The surface this nanobody covers lies on an HTH crp-type domain-containing protein. It is mostly helical, with exposed hydrophobic side chains among acidic and basic ones, and is bordered by a short loop.

Target sequence: MEKSMLLEIVGDSIENRVIDFLIEGVGIDYTKKDIADNSGISRPTLYKIFPKLVKQNIIKTTRTIGRVQLYSINTENEKVKALLKLEEFLIKKSFEEIEIKPRLKI

Starting nanobody: QVQLVQSGGGLVQAGGSLRLSCAASVRTLIFRIMGWYRQAPGKQRELVADISLLGDTNYADSGKGRFTISRDNAKNTVYLQMNRLKPEDTAVYYCHALGRAAHLIEAWGQGTQVTVSS

Modelled complex:
Amino acid sequence: MEKSMLLEIVGDSIENRVIDFLIEGVGIDYTKKDIADNSGISRPTLYKIFPKLVKQNIIKTTRTIGRVQLYSINTENEKVKALLKLEEFLIKKSFEEIEIKPRLKI
Amino acid sequence: QVQLVQSGGGLVQAGGSLRLSCAASVRTLIFRIMGWYRQAPGKQRELVADISLLGDTNYADSGKGRFTISRDNAKNTVYLQMNRLKPEDTAVYYCHALGRAAHLIEAWGQGTQVTVSS
């Protein structure tokens, strides 16, 4: 399992794994179960850190389906925006470093 | 695996406008950087414009002030509005996208001819 470029820079903590997954899924909302499963952490572990992330407005509520609340990364949060800009820089730098030139075909 | 499907383009007289569109075949991968390159006969492919996930834009000087890039993240689609077209804008226009993963994900569209007659 290979870490993302973002996670390699900011560190592989439990909170950062959750943030990294949600950043990968910008524009998509998830249940807490989905978040725990895809972040590779237990639901009890997620429950310990999740209220802080919501309080900091890093994660926002989106909708409720039945009794299940859904959540997404809050791209209006300035810390989230900073992380997305860092990721953009890393992606652009990686593209430039391998010097893949635009071509007419694949 | 991921395909970028372009639409728009064609023949237009100088001073006219065209809108190019490019949609990704998958919705679960939202590209972090999407943009447009163009290539005229005998010339190297050059950046026209790109746009980040957060909507930050970057324009090449040749189209600055005349071209507007935008994106719809829900549709994983990028647009290029080209106004006040000039004969020197004649080229094949290519959609380009860069995504995140453990390794770089890159995709190109099939190309769309834009021809501007005087």

Residues are numbered sequentially along each chain, without an antibody numbering scheme. All structures and effects on binding are computed estimates, and none has been tested experimentally. Each candidate is a mutated nanobody, built from and compared with the parent, the best design so far.

The first candidate has proline in place of Phe31 and lysine in place of Arg32, both in CDR1, and is expected to enhance affinity. Lys32 keeps arginine's salt bridge to target Glu87 and hydrogen bond to the Ile23 backbone, but drops the one to Glu24. Neither residue at position 31 makes steady contact. Proline may stiffen the loop, though the two effects cannot be separated. This becomes the parent.

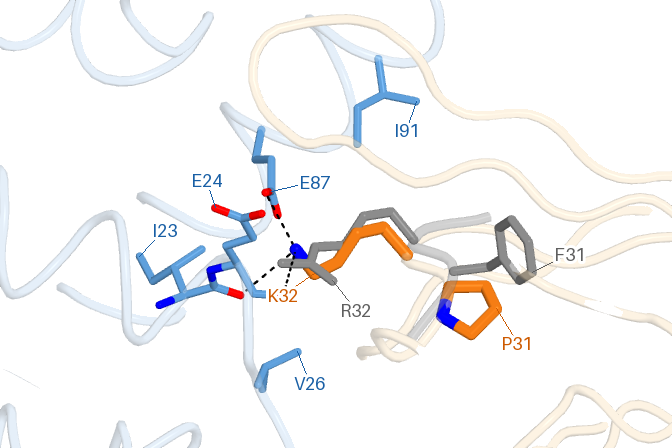
Lys32 and Pro31 near target Ile23, Glu24, Glu87 and Ile91, with old side chains gray, new ones orange and target residues blue. The close-ups each come from a single predicted structure, whose polar contacts are dashed; the text counts only contacts that most of the models share.

Arginine in place of Lys32, with isoleucine in place of Leu53 in CDR2, is predicted to be tolerated, without gain. Arginine regains the hydrogen bond to the target's Glu24 backbone, and isoleucine rests against target Val26 as leucine does. Both mutations preserve the local chemistry, and the parent stays.

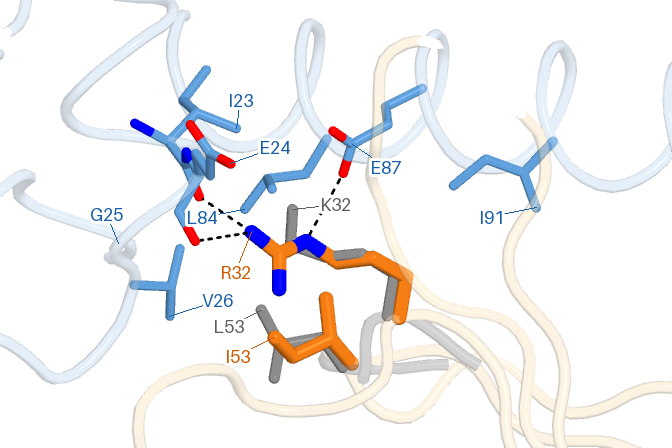
Arg32 and Ile53 with target Ile23, Glu24, Val26 and Glu87.

The next candidate carries phenylalanine in place of Ile33 and, in CDR3, tyrosine in place of His96 and alanine in place of Leu98. It is expected to reduce affinity. Phe33 keeps isoleucine's partners, but Tyr96 loses target Phe95, and Ala98 loses both Ile91 and Phe95. Uncovering this hydrophobic patch probably outweighs new contacts elsewhere.

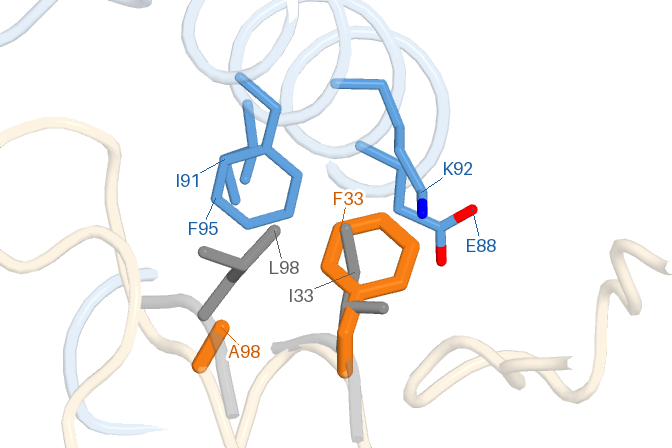
Phe33 and Ala98 with target Glu88, Ile91, Lys92 and Phe95.

With aspartate in place of Leu29 and asparagine in place of Asp56, the predicted effect is damaging. Asn56 removes a like-charge pairing with target Glu88, but Asp29 creates another beside target Glu24, where leucine made an uncharged contact. The new repulsion may cost more than the relief is worth.

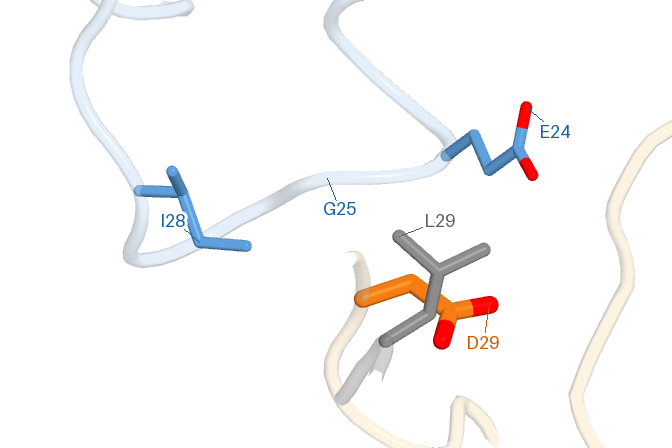
Asp29 beside target Glu24, Gly25 and Ile28.

Combining arginine in place of Lys32 with glycine in place of Ala101 is expected to leave affinity unchanged. Arginine again reaches the target's Glu24 backbone, and Gly101 forms a backbone hydrogen bond with target Met5, where alanine had no steady partner. Extra contacts do not always make a better design, and the parent is kept.

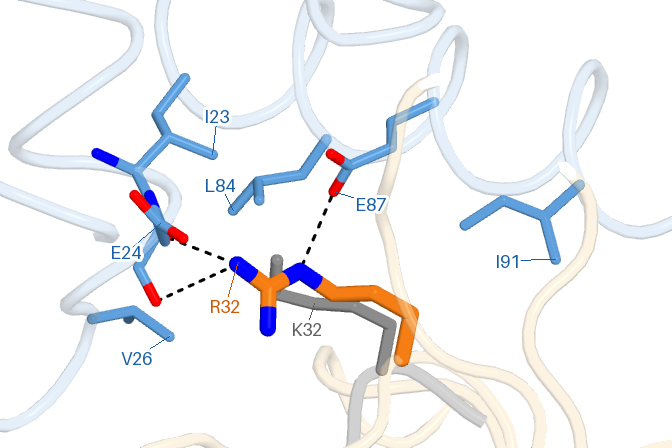
Arg32 among target Ile23, Glu24, Glu87 and Ile91.

Valine in place of Ile33 is predicted to be tolerated, though no improvement. The shorter side chain still meets target Lys92 but withdraws from Glu88 and Ile91, suggesting that those contacts contribute little. Ile33 is retained.

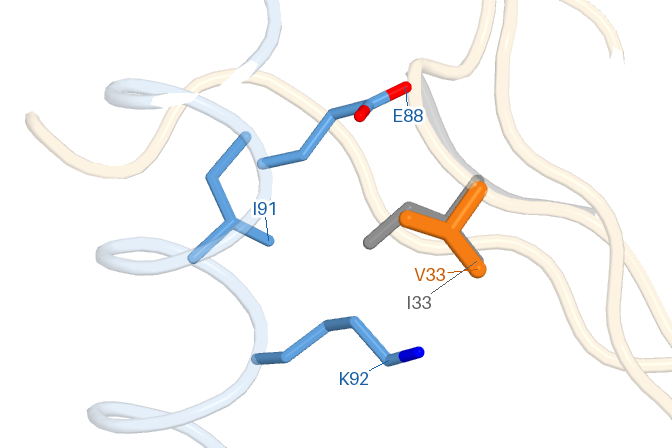
Val33 facing target Glu88, Ile91 and Lys92.

Another candidate pairs arginine in place of Lys32 with glycine in place of Ala102, and its expected effect on affinity is neutral. Arg32 adds contact with target Glu24, while position 102 in CDR3 merely shifts from grazing target Lys3 to grazing Met5. The parent stands.

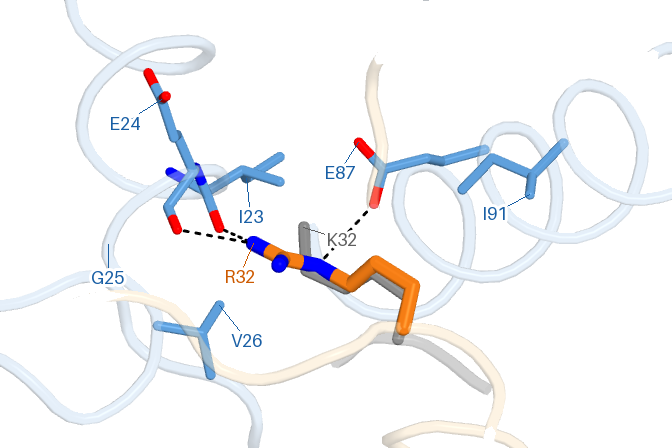
Arg32 with target Ile23, Glu24, Val26 and Glu87.

Glycine in place of Ala102, on its own, is predicted to be advantageous. The backbones of Gly102 and Ala101 now hydrogen-bond to target Glu24, and the nanobody's Arg100 bonds to target Ser4. Glycine's flexibility plausibly lets CDR3 settle against the acid. Gly102 lacked this bond alongside Arg32, so the benefit seems to depend on context. This candidate is the new parent.

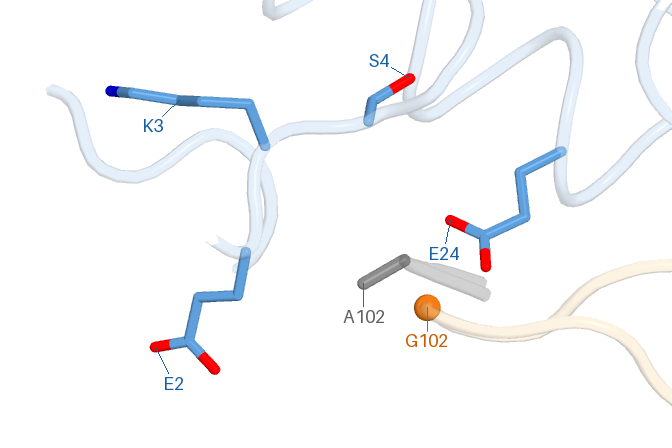
Gly102 near target Glu2, Lys3, Ser4 and Glu24.

Arginine in place of Ala101 is expected to make little difference to affinity. Alanine's backbone bond to target Glu24 gives way to a glancing contact, while the nanobody's Lys32 gains a bond to the Glu24 backbone. The changes may offset each other, and the mutation is not adopted.

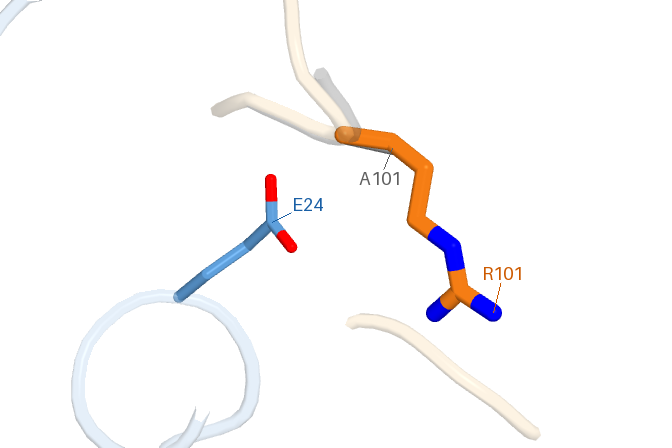
Arg101 beside target Glu24.

In CDR1, arginine in place of Thr28 together with phenylalanine in place of Leu29 is predicted to be damaging. Arg28 reaches the target's Ile28, which threonine did not, but Phe29 loses leucine's faint contacts. In CDR3, Arg100 gains a salt bridge to target Glu24 yet leaves Ser4 and Met5, and Ala101 loses its backbone bond. These distant losses may explain the result.

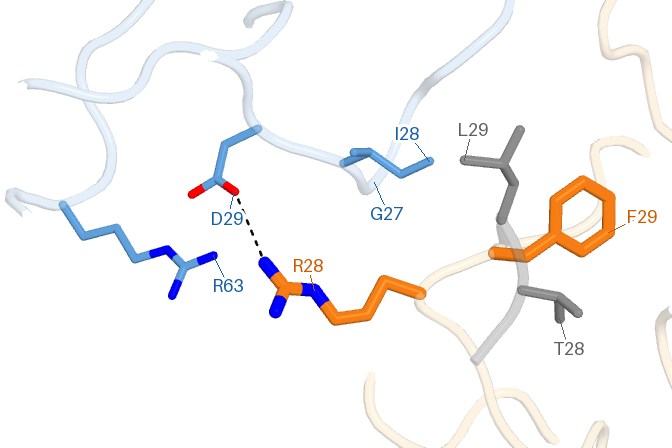
Arg28 and Phe29 near target Ile28, Asp29 and Arg63, with the old binder laid onto the new pose.

A candidate with tyrosine in place of Leu29 and threonine in place of Lys32 is expected to reduce affinity sharply. Tyr29, like leucine, only brushes the target. Thr32 touches target Glu88 and Ile91 but loses the Glu87 salt bridge and the Ile23 backbone bond. A short, neutral side chain here is the likelier cause, although the mutations come together.

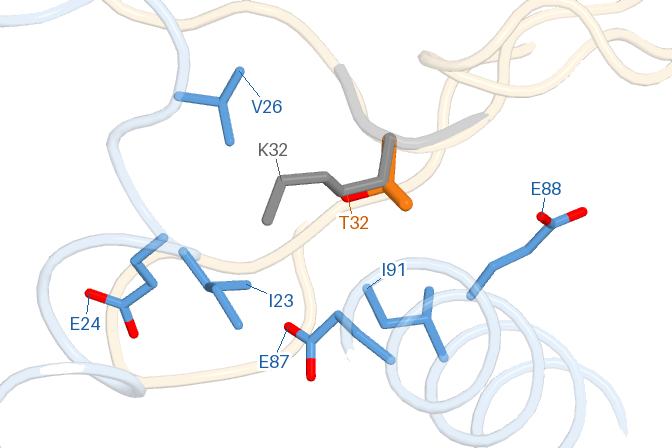
Thr32 with target Ile23, Glu87, Glu88 and Ile91.

Tryptophan in place of Leu104 and valine in place of Glu106, both in CDR3, are together predicted to be damaging. Val106 preserves contact with target Phe95, but Trp104 gives up leucine's hold on Ser94 and Phe95. The large ring may not fit there, and the nanobody's Arg100 also loses some packing.

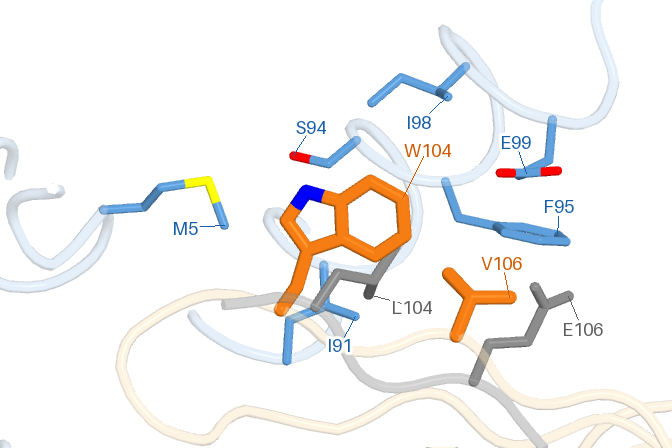
Trp104 and Val106 near target Ser94, Phe95 and Ile98.

Arginine in place of Thr28, phenylalanine in place of Leu29 and arginine in place of Ala101 are jointly expected to enhance affinity. Arg28 lies against the target's Ile28 and now hydrogen-bonds to its Asp29 backbone, despite the like charge of target Arg63 nearby. Phe29 and Arg101 make only fleeting contact. The nanobody's Arg100 gains a salt bridge to target Glu24, this time keeping Ser4 and Met5. Neither the CDR1 pair nor Arg101 helped separately, so the gain appears to need the combination, which becomes the parent.

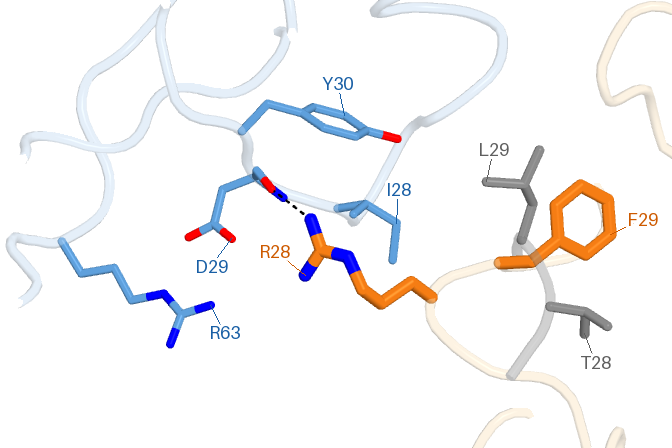
Arg28 and Phe29 by target Ile28, Asp29, Tyr30 and Arg63, with the old binder laid onto the new pose.

The following candidate has isoleucine in place of Leu54, leucine in place of Gly99 and leucine in place of His103, and is predicted to be severely damaging. Ile54 keeps target Leu84 and Lys85 but loses Lys81. Leu99 finds no steady partner, Leu103 touches target Glu2, and CDR1 loses hydrogen bonds to the target's Asp29 and Glu24 backbones. Replacing glycine may distort CDR3, but the contacts do not single out a cause.

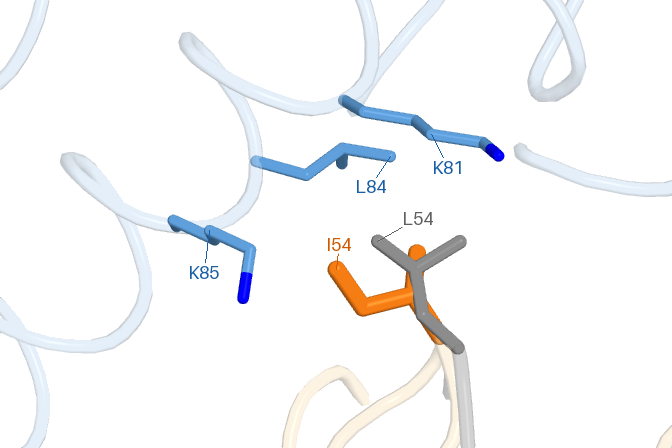
Ile54 against target Lys81, Leu84 and Lys85.

Affinity is expected to fall with proline in place of Asp50 and glutamate in place of Leu98. Proline removes CDR2's salt bridge to target Lys92. Glu98 loses target Ile91 and sets a charge against hydrophobic Phe95, while the nanobody's Lys32 loses its bridge to Glu87. Either mutation could be responsible.

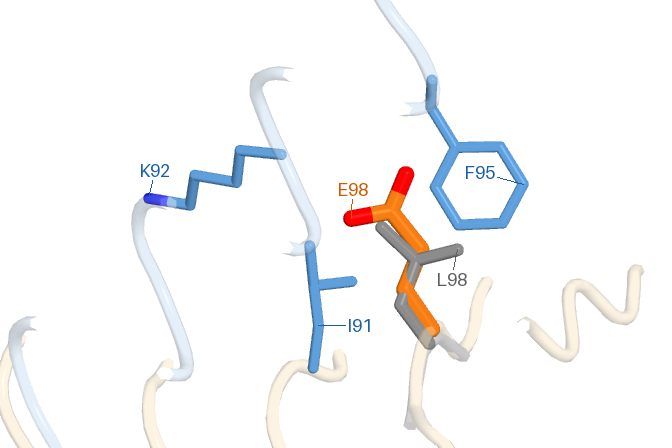
Glu98 near target Ile91, Lys92 and Phe95.

Serine in place of Lys32 is predicted to be damaging. Lysine bridges to target Glu87, bonds to the Ile23 and Glu24 backbones and lies along Val26 and Ile91, whereas serine only skims Ile91. This single mutation supports the inference that the site needs both length and positive charge.

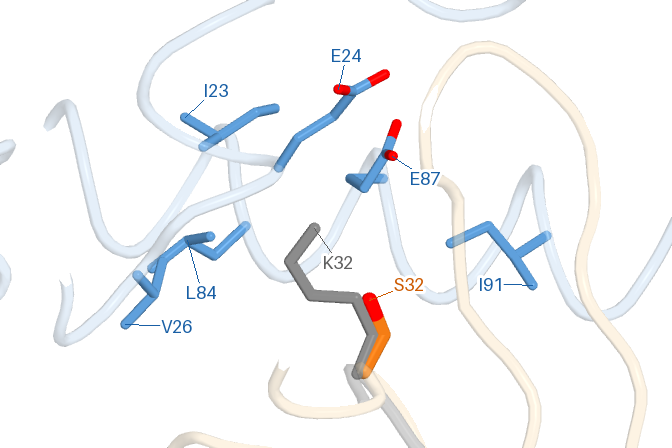
Ser32 with target Ile23, Glu24, Val26, Glu87 and Ile91.

The best design overall carries Arg28, Phe29, Pro31, Lys32, Arg101 and Gly102. Its interface is modeled with confidence, and it is expected to enhance affinity greatly over the starting nanobody.

Final nanobody: QVQLVQSGGGLVQAGGSLRLSCAASVRRFIPKIMGWYRQAPGKQRELVADISLLGDTNYADSGKGRFTISRDNAKNTVYLQMNRLKPEDTAVYYCHALGRRGHLIEAWGQGTQVTVSS

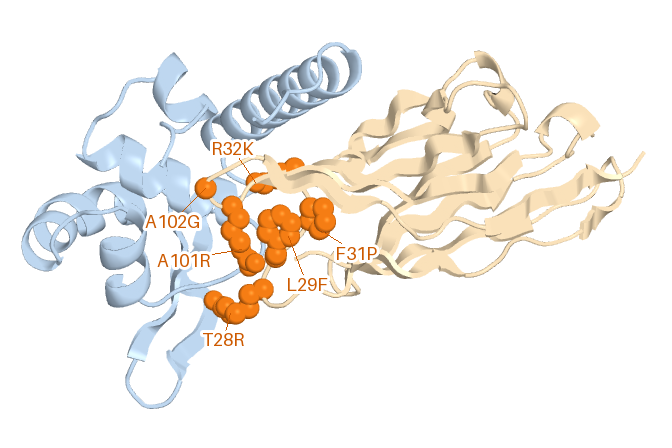
The whole final complex, with the target pale blue, the binder pale orange and side chains that differ from the start as orange spheres.

The predictions favor a binder that meets the target's acidic patch with long, positive side chains: lysine or arginine at position 32 for Glu87 and the Ile23 backbone, and Arg100 for Asp20, Glu24 and Glu87. Glycine at 102, in the Lys32 background, lets the CDR3 backbone engage target Glu24. Arginine at 28 extends the interface along the target's loop, but is favored only in company with Phe29 and Arg101.

The better designs also cover target Ile91 and Phe95 with the nanobody's Leu98, supported at Phe95 by His96, and keep Leu104 nearby. They hold Leu54 against target Leu84 and pair Asp50 with target Lys92, while positions 33 and 53 accept similar aliphatic residues. The predictions argue against short, neutral side chains at 32. Less certainly, because these mutations never appear alone, they disfavor an acid at 29, a small or charged residue at 98, proline at 50, and added bulk at 99 or 104.